Mutating a nanobody against Spirosoma XisI

The starting design was a nanobody (VHH) that sat against the XisI protein of Spirosoma, using its three CDR loops and part of its framework. All structures and binding effects described here were computed, and experiments might give different results.

Target sequence: MDTKITTYSAIVTQWLDEFVTRMNGGRSSEYELIADETHHHYQVIRTGWRKDVFEYNVVFHFQIKPTGKVWLLVNNTDILVTDDLIERGIPALDIVIGFLPEFMRSYSGFAVA

Starting nanobody: QVQLVETGGGLVQAGGSLRLSCVASGGDITNYVFGWFRQAPGKERDFVAGIIWNNGQTYYQDSVKGRFTISRDNAKNTVYLQMNSLKPEDTAVYYCKAVLPYPSGDDEDYDVWGRGTLVTVSS

The two are predicted to dock like this:
Amino acid sequence: MDTKITTYSAIVTQWLDEFVTRMNGGRSSEYELIADETHHHYQVIRTGWRKDVFEYNVVFHFQIKPTGKVWLLVNNTDILVTDDLIERGIPALDIVIGFLPEFMRSYSGFAVA
Amino acid sequence: QVQLVETGGGLVQAGGSLRLSCVASGGDITNYVFGWFRQAPGKERDFVAGIIWNNGQTYYQDSVKGRFTISRDNAKNTVYLQMNSLKPEDTAVYYCKAVLPYPSGDDEDYDVWGRGTLVTVSS
């Protein structure tokens, strides 16, 4: 098993679990972590009613690719999650802002792919 | 369908400043990534600066870093490019681009360009 993938999976999963706990406040299950440890996809989803609108959103989606790089595929928040990941030990060159168009990635300070 | 309109171009002396605006309309832009590009005569369009709408994170081409600032105003659905210390080589038509990173299967406007605004920097 690739030690990098195992380490980064633990960091991402812990960060997402802390986010879910904080957002639910111990009183709800509106936010949920969904993890696929086989293909290393880690999501937080949110479901709930806002007036007459049923909300169903992917809040975060990470994928850890076989290269060991952490791809941020979805961030539907204003949180700079990549700063937190760096602080927790994932080097910037092992992070890809995957929703960022390729023409911007080389200027991001993170990996291109 | 999201549409983009650029304004703020014009003639300015070297060392001067201009602010460009890109007003987005016709859809929810929360999940979009915006970029400014420029095209000088006879050249290809080059990336200038970009911004992630929902968190404000910005990116710059090296040649403009420290001189240009990209920003957005949530209330006005507008992306700005503040251009300071302008040089004659900044002369170009400036284009705003919006990209929807997570398009649906029927999303026809996930890659949208404005019509451009001309910036001329005289020496």
């Amino acid at each position: 098993m690739d030690t990098k993938i195992t380490t980064y999976s633990a960091i991402v999963t812990q960060w997402l679990d802390e986010f879910v706990t904080r957002m639910n406040g111990g009183r709800s299950s509106e936010y949920e972590l969904i993890a696929d440890e086989t293909h290393h996809h880690y999501q937080v989803i949110r479901t709930g009613w806002r007036k007459d609108v049923f909300e169903y959103n992917v809040v975060f989606h990470f994928q850890i690719k076989p290269t060991g790089k952490v791809w941020l595929l979805v961030n539907n928040t204003d949180i700079l999650v990549t700063d937190d990941l760096i602080e927790r030990g994932i080097p910037a060159l092992d992070i890809v802002i995957g929703f960022l168009p390729e023409f911007m990635r080389s200027y991001s300070g993170f990996a291109v792919a | 369908q999201v549409q983009l309109v650029e304004t703020g171009g014009g003639l300015v002396q070297a060392g001067g400043s201009l602010r460009l605006s890109c007003v987005a309309s016709g859809g929810d832009i929360t999940n979009y990534v915006f970029g400014w590009f420029r095209q000088a005569p006879g050249k290809e369009r080059d990336f200038v600066a970009g911004i992630i709408w929902n968190n404000g994170q910005t990116y710059y081409q090296d040649s403009v870093k420290g001189r240009f600032t990209i920003s957005r105003d949530n209330a006005k659905n507008t992306v700005y490019l503040q251009m300071n210390s302008l040089k004659p080589e900044d002369t170009a038509v400036y284009y705003c681009k919006a990209v929807l990173p997570y398009p649906s299967g029927d999303d026809e406007d996930y890659d949208v360009w404005g019509r451009g605004t001309l910036v001329t920097v005289s020496s």

Residues are numbered sequentially along each chain, not by an antibody scheme. The binder's framework residues F37, F47 and Q61, together with Y59, covered a helical patch of the target comprising F103, M104, Y107 and S108. Binder V33, I52, K97, V99 and P101 gathered around this patch and the preceding target loop, F99 to P101. Binder N54, N55, Q57 and Y102 met a more polar stretch, target V74 to L80.

The first variant, V33I in CDR1, was predicted to be neutral. Isoleucine kept valine's contacts with target P101 and M104 and also reached F99 and L100. The extra methyl group apparently fitted without adding much, and the starting design remained the current lead.

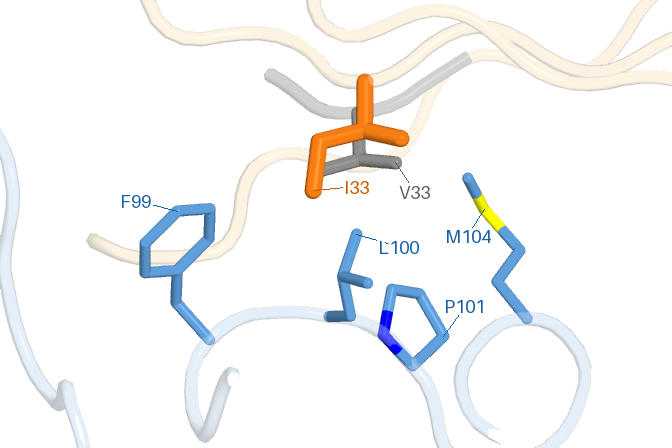
V33I beside target F99, L100, P101 and M104, with the old side chain gray, the new one orange and target residues blue. Each close-up shows one of several predicted models, with close polar atoms joined by dashes; the text goes by what most predictions agree on, which may be fewer bonds.

Predicted affinity was higher for N55T/V99F, which became the current lead. In CDR2, T55 still lay against target D78 and L80, and in CDR3 the new phenylalanine still met target P101 and F103. Nearby, binder N31 gained a hydrogen bond to target N76, binder N54 settled against target T77, and binder V33 traded target P101 for L100. An aromatic ring may cover the proline and phenylalanine better than valine does, although this variant could not separate the two mutations.

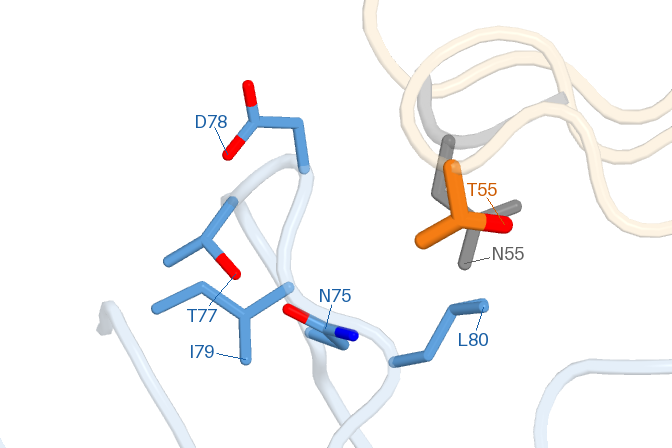
N55T beside target T77, D78 and L80.

F99V/Y102D, both in CDR3, was predicted to be deleterious. Valine touched target P101 but no longer F103. Aspartate gave up the tyrosine's packing against target V74 and F99 and its hydrogen bond to the N75 backbone. New contacts from binder K97 to target F103 and binder P103 to target L73 evidently did not compensate.

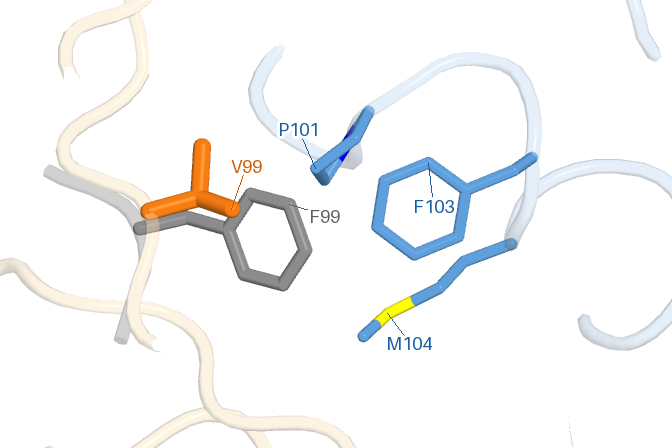
F99V beside target P101, F103 and M104.

The CDR3 mutation P101Q left predicted affinity about the same and was not kept. Glutamine stayed against target F99 and added a hydrogen bond to the N75 backbone. However, binder Y102 lost those same interactions, and binder N31 lost its bond to target N76, so gains and losses may have cancelled.

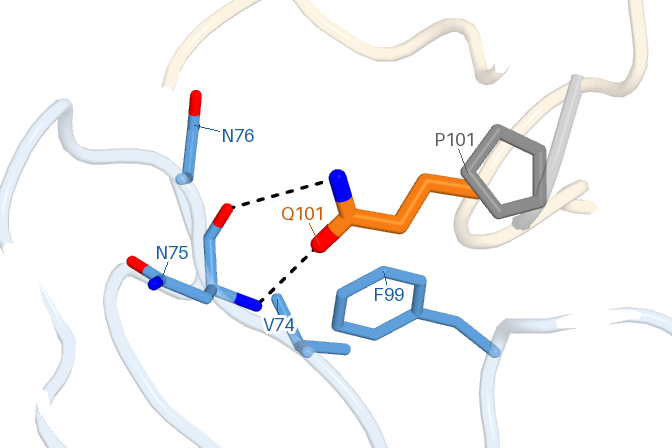
P101Q beside target V74, N75, N76 and F99.

With N54Y/P101V/Y102L, predicted affinity was far lower. The mutations replaced both binder N54 and Y102, which had hydrogen-bonded to the backbone of target N75, as well as the proline resting on target F99. The complex could not be modelled reliably, so no particular contact could be blamed.

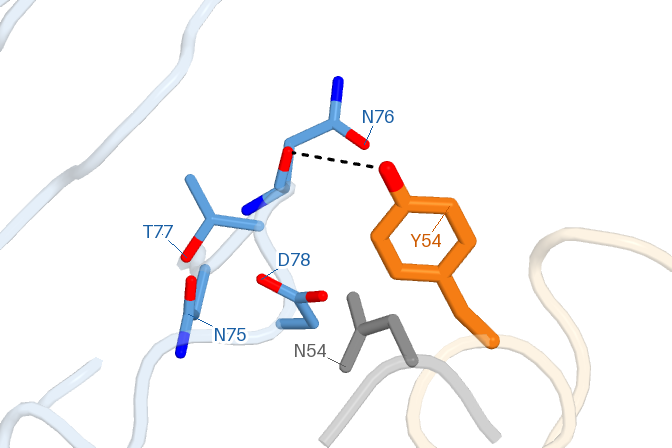
N54Y beside target N75, N76, T77 and D78.

T55W/F99Y/Y102S was predicted to be deleterious. Tryptophan extended beyond threonine's contacts to target L72, N75, I97 and F99, and hydrogen-bonded to the I79 backbone. Binder Y99 retained target P101 and F103, but binder S102 had no steady partner and the bond from binder N31 to target N76 disappeared. A much broader footprint at one position did not ensure a better interface overall.

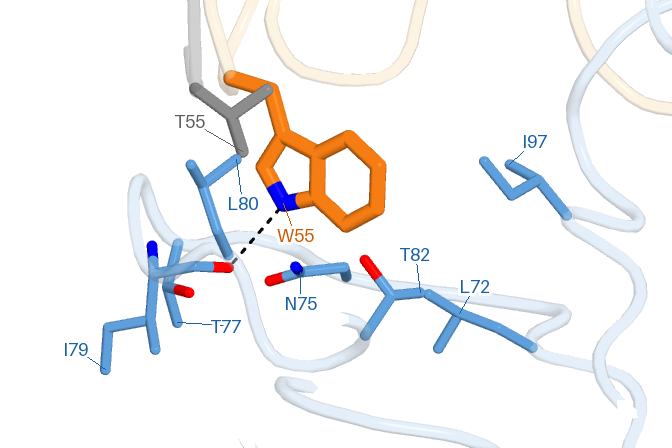
T55W among target L72, N75, I79, L80 and I97.

Predicted affinity fell sharply for N54D/Q57S/Y102W. The original residues had contacted target N75 and T77, L80, and V74, N75 and F99, respectively, and the variant had no dependable placement. A new negative charge near target D78 may have been unfavorable, but this remained conjecture.

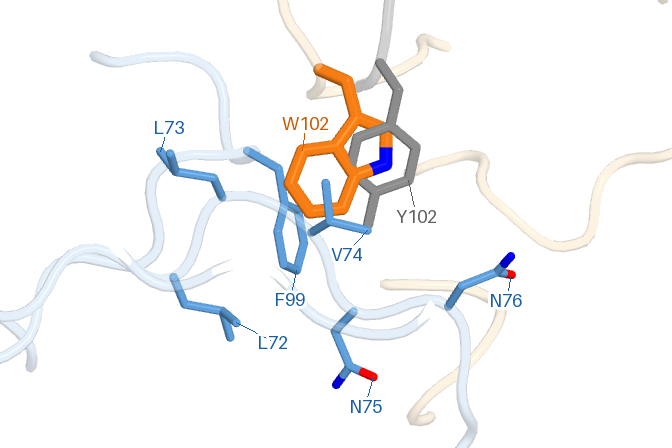
Y102W, laid onto the earlier design's pose, near target V74, N75 and F99.

The single CDR1 mutation N31T was predicted to be beneficial and joined N55T and V99F in the current lead. Asparagine had hydrogen-bonded to target N76, whereas threonine only grazed it. The contacts did not explain the gain, though a hydrogen bond can be worth little when water could satisfy the same groups.

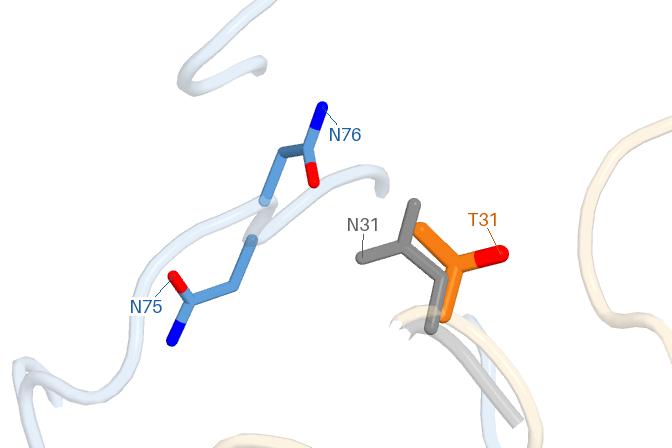
N31T beside target N75 and N76.

I52T/T55G, which shrank two CDR2 side chains, was predicted to be strongly deleterious. Binder T52 kept target F99 but lost L100, while G55 lost target L80 and merely brushed T77 and D78. Binder N54 also lost its bond to target N75 and its packing on T77, and binder V33 parted from target F99. Reduced nonpolar contact and a more flexible loop were both plausible causes.

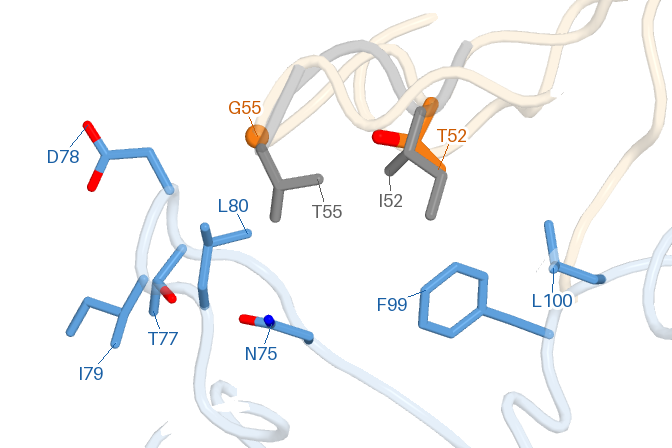
I52T and T55G near target T77, D78, L80, F99 and L100.

F99S alone gave much lower predicted affinity. The binder's phenylalanine had rested on target P101 and F103, and serine made no lasting contact. Binder V33 also lost target F99. Because the mutation stood alone, it marked position 99 as important, probably because a small polar group could not cover the two nonpolar rings.

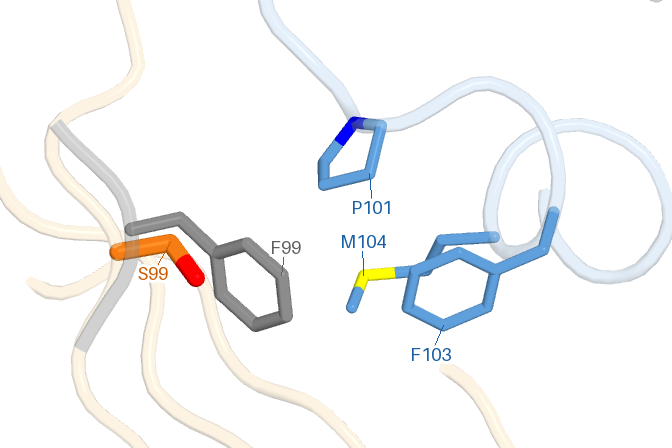
F99S beside target P101, F103 and M104.

For T31Y/G50T, predicted affinity was lower. Both mutations turned glancing contacts into firmer ones, Y31 with target N76 and T50, in CDR2, with target M104. Yet binder V33 and Y59 lost M104, and binder F99 lost target F103. Filling the space left by glycine may have displaced useful neighbors, although the tyrosine could also have contributed.

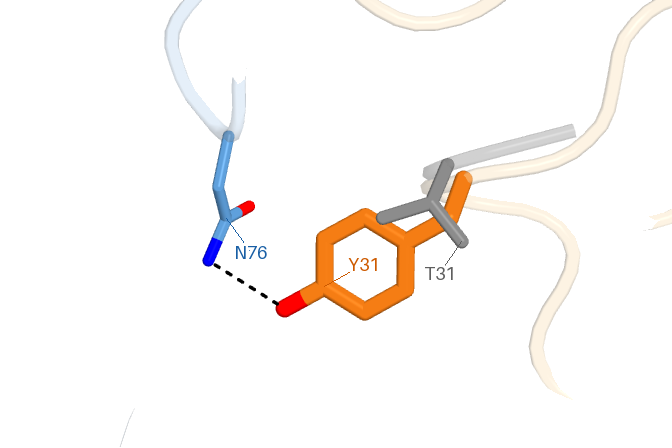
T31Y beside target N76.

The CDR2 pair I52D/Y59R was predicted to be highly deleterious. Isoleucine had lain against target F99 and L100, and tyrosine against L100, M104, Y107 and S108. No trustworthy arrangement emerged for the variant, but burying charged groups against this largely hydrophobic surface would be expected to be costly.

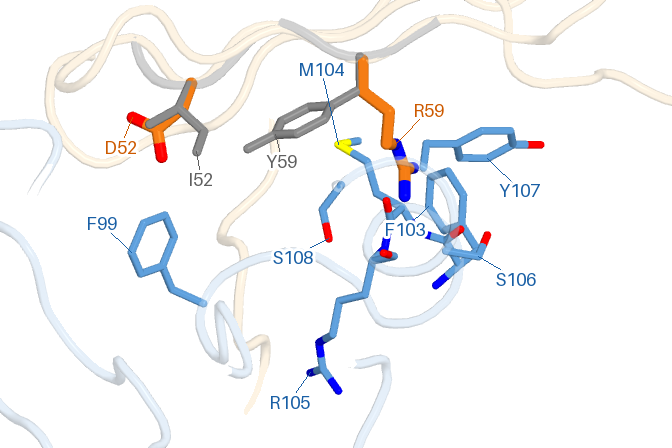
I52D and Y59R, laid onto the earlier design's pose, near target F99, M104, Y107 and S108.

F99D/Y102D lowered predicted affinity. Binder D99 touched target P101 without reaching F103, and D102 lost the tyrosine's contacts with target V74 and N75. Short, charged aspartates seemed poor substitutes for the rings. The contacts did not show why the penalty was milder than for F99S alone.

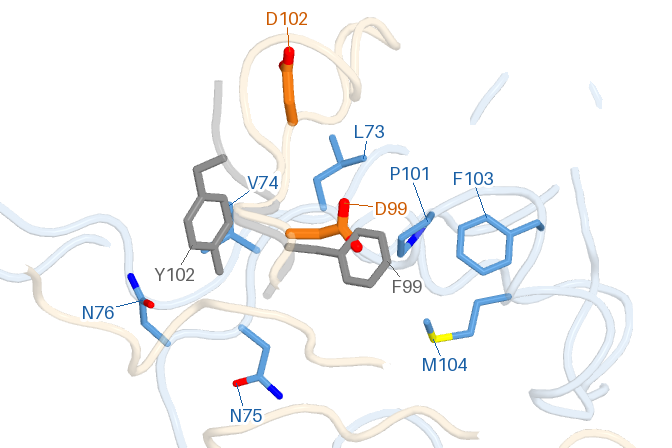
F99D and Y102D near target V74, N75, P101 and F103.

Predicted affinity was far lower with T55N/F99D. The restored asparagine contacted target D78 and L80 as threonine had, while aspartate again missed target F103. Binder V33 shifted from target F99 to P101, binder N54 lost its packing on target T77, and binder Y102 lost its bond to target N75. Removal of the ring probably mattered, but the share due to T55N was unresolved.

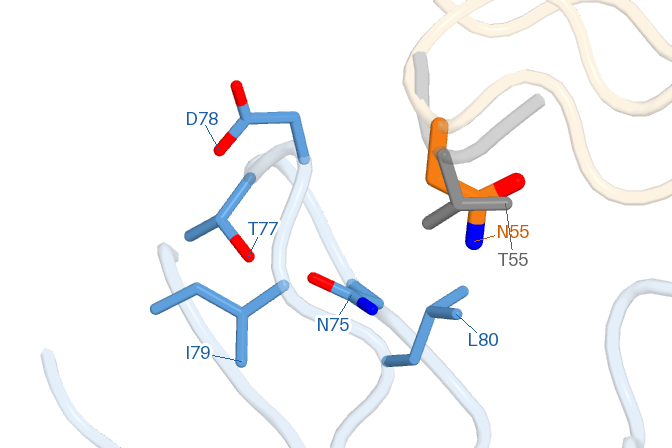
T55N beside target T77, D78 and L80.

T30K/Y102N/P103Y was predicted to be beneficial and became the current lead. Position 30 in CDR1 had no steady target contact before or after. In CDR3, N102 gave up the contacts with target V74 and N75, Y103 only skimmed target V74 and N76, and binder P101 left target F99. These contacts did not account for the improvement, but they showed that Y102 was dispensable in this combination.

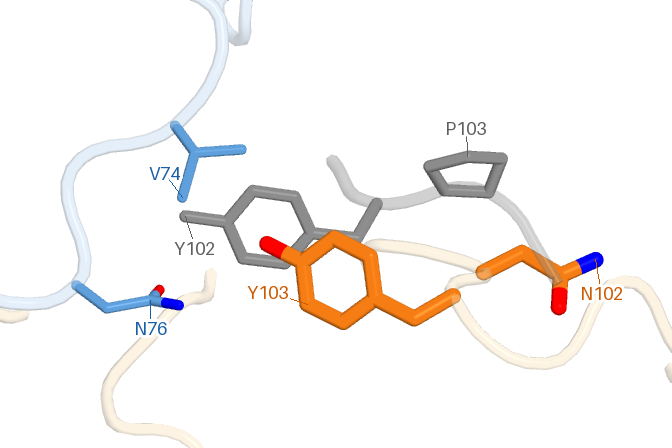
Y102N and P103Y near target V74 and N76, with the old binder laid onto the new pose.

G50E/T55D/F99W gave much lower predicted affinity, and its binding geometry was uncertain. Judging from the current lead, glutamate would crowd target M104, aspartate would face the like charge of target D78, and tryptophan would need more room at target P101 and F103. Any of these could have contributed.

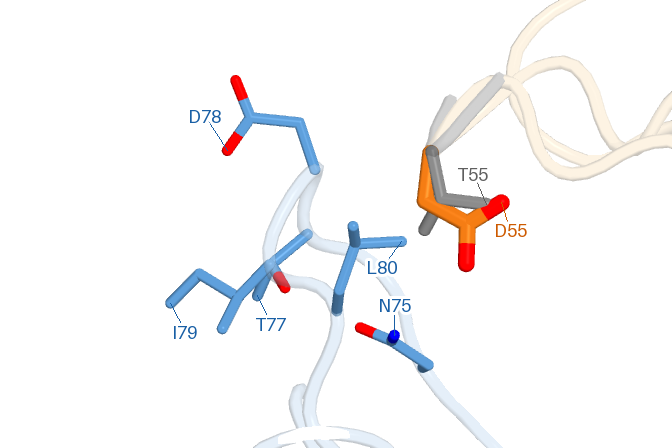
T55D, laid onto the earlier design's pose, near target T77, D78 and L80.

The reversion F99V was predicted to be strongly deleterious. Valine held on to target P101 but lost F103. Together with F99S, this suggested that hydrophobic character alone was insufficient at binder position 99, and that the size of the phenyl ring mattered too.

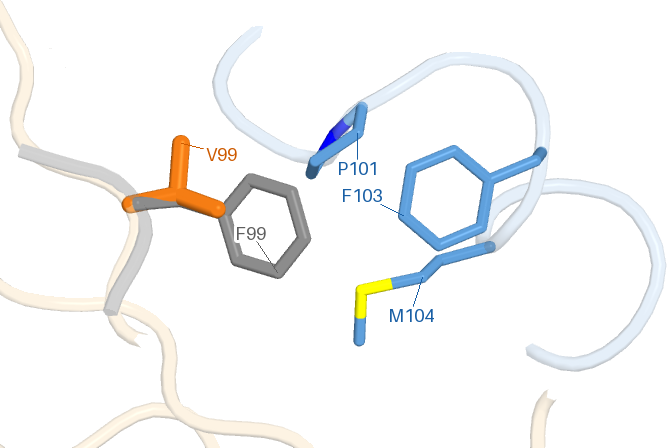
F99V next to target P101, F103 and M104.

Predicted affinity was higher for the CDR2 mutations N54L/Y59L, and both were kept. L54 packed against target N76 and T77, giving up asparagine's hydrogen bonds to the N75 and T77 backbone. L59 preserved the tyrosine's contacts with target L100, M104, Y107 and S108. Leucine may have supplied packing with less cost in stripping water from polar groups, but neither mutation was tested alone.

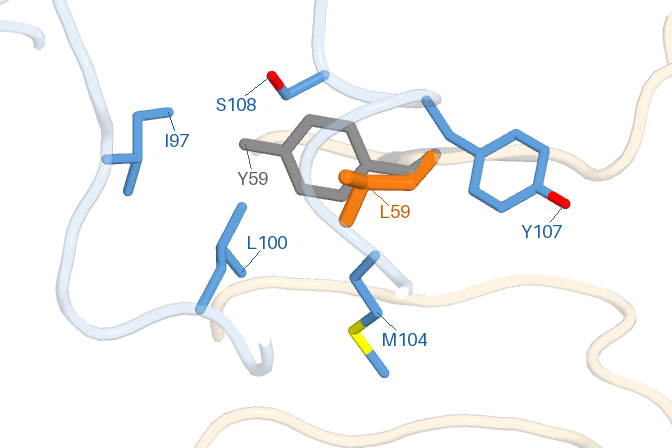
Y59L beside target L100, M104, Y107 and S108.

This variant was the best overall, with a confidently modelled interface and far higher predicted affinity than the starting design. It carried T30K/N31T/N54L/N55T/Y59L/V99F/Y102N/P103Y.

Final nanobody: QVQLVETGGGLVQAGGSLRLSCVASGGDIKTYVFGWFRQAPGKERDFVAGIIWLTGQTLYQDSVKGRFTISRDNAKNTVYLQMNSLKPEDTAVYYCKAFLPNYSGDDEDYDVWGRGTLVTVSS

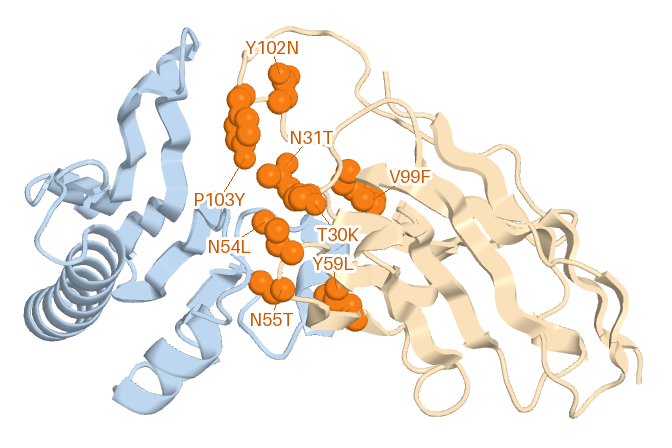
The final complex, with the target pale blue, the binder pale orange and side chains that differ from the start shown as orange spheres.

The predictions favored a binder that covered the target's F99, L100, P101, F103, M104 and Y107 with mostly nonpolar side chains. The clearest preference was phenylalanine at binder position 99, which in the final design spanned target P101, F103 and M104. Around it lay the binder's aromatic F37 and F47, which were never varied, and aliphatic residues at 33, 52 and 59. Along the target's N76 to L80 loop, the predictions favored threonine at binder position 31 and, within combined mutations, leucine at 54 and threonine at 55. The hydrogen bonds from binder positions 31, 54 and 102 could be given up.

The change most clearly disfavored was a smaller side chain at binder position 99. Combined mutations also argued against charge at 52, 59 or 99, a smaller polar residue at 52, glycine or aspartate at 55, and replacing G50. Above all, the predictions favored keeping the hydrophobic packing around target L100, F103 and M104 intact over adding contacts elsewhere.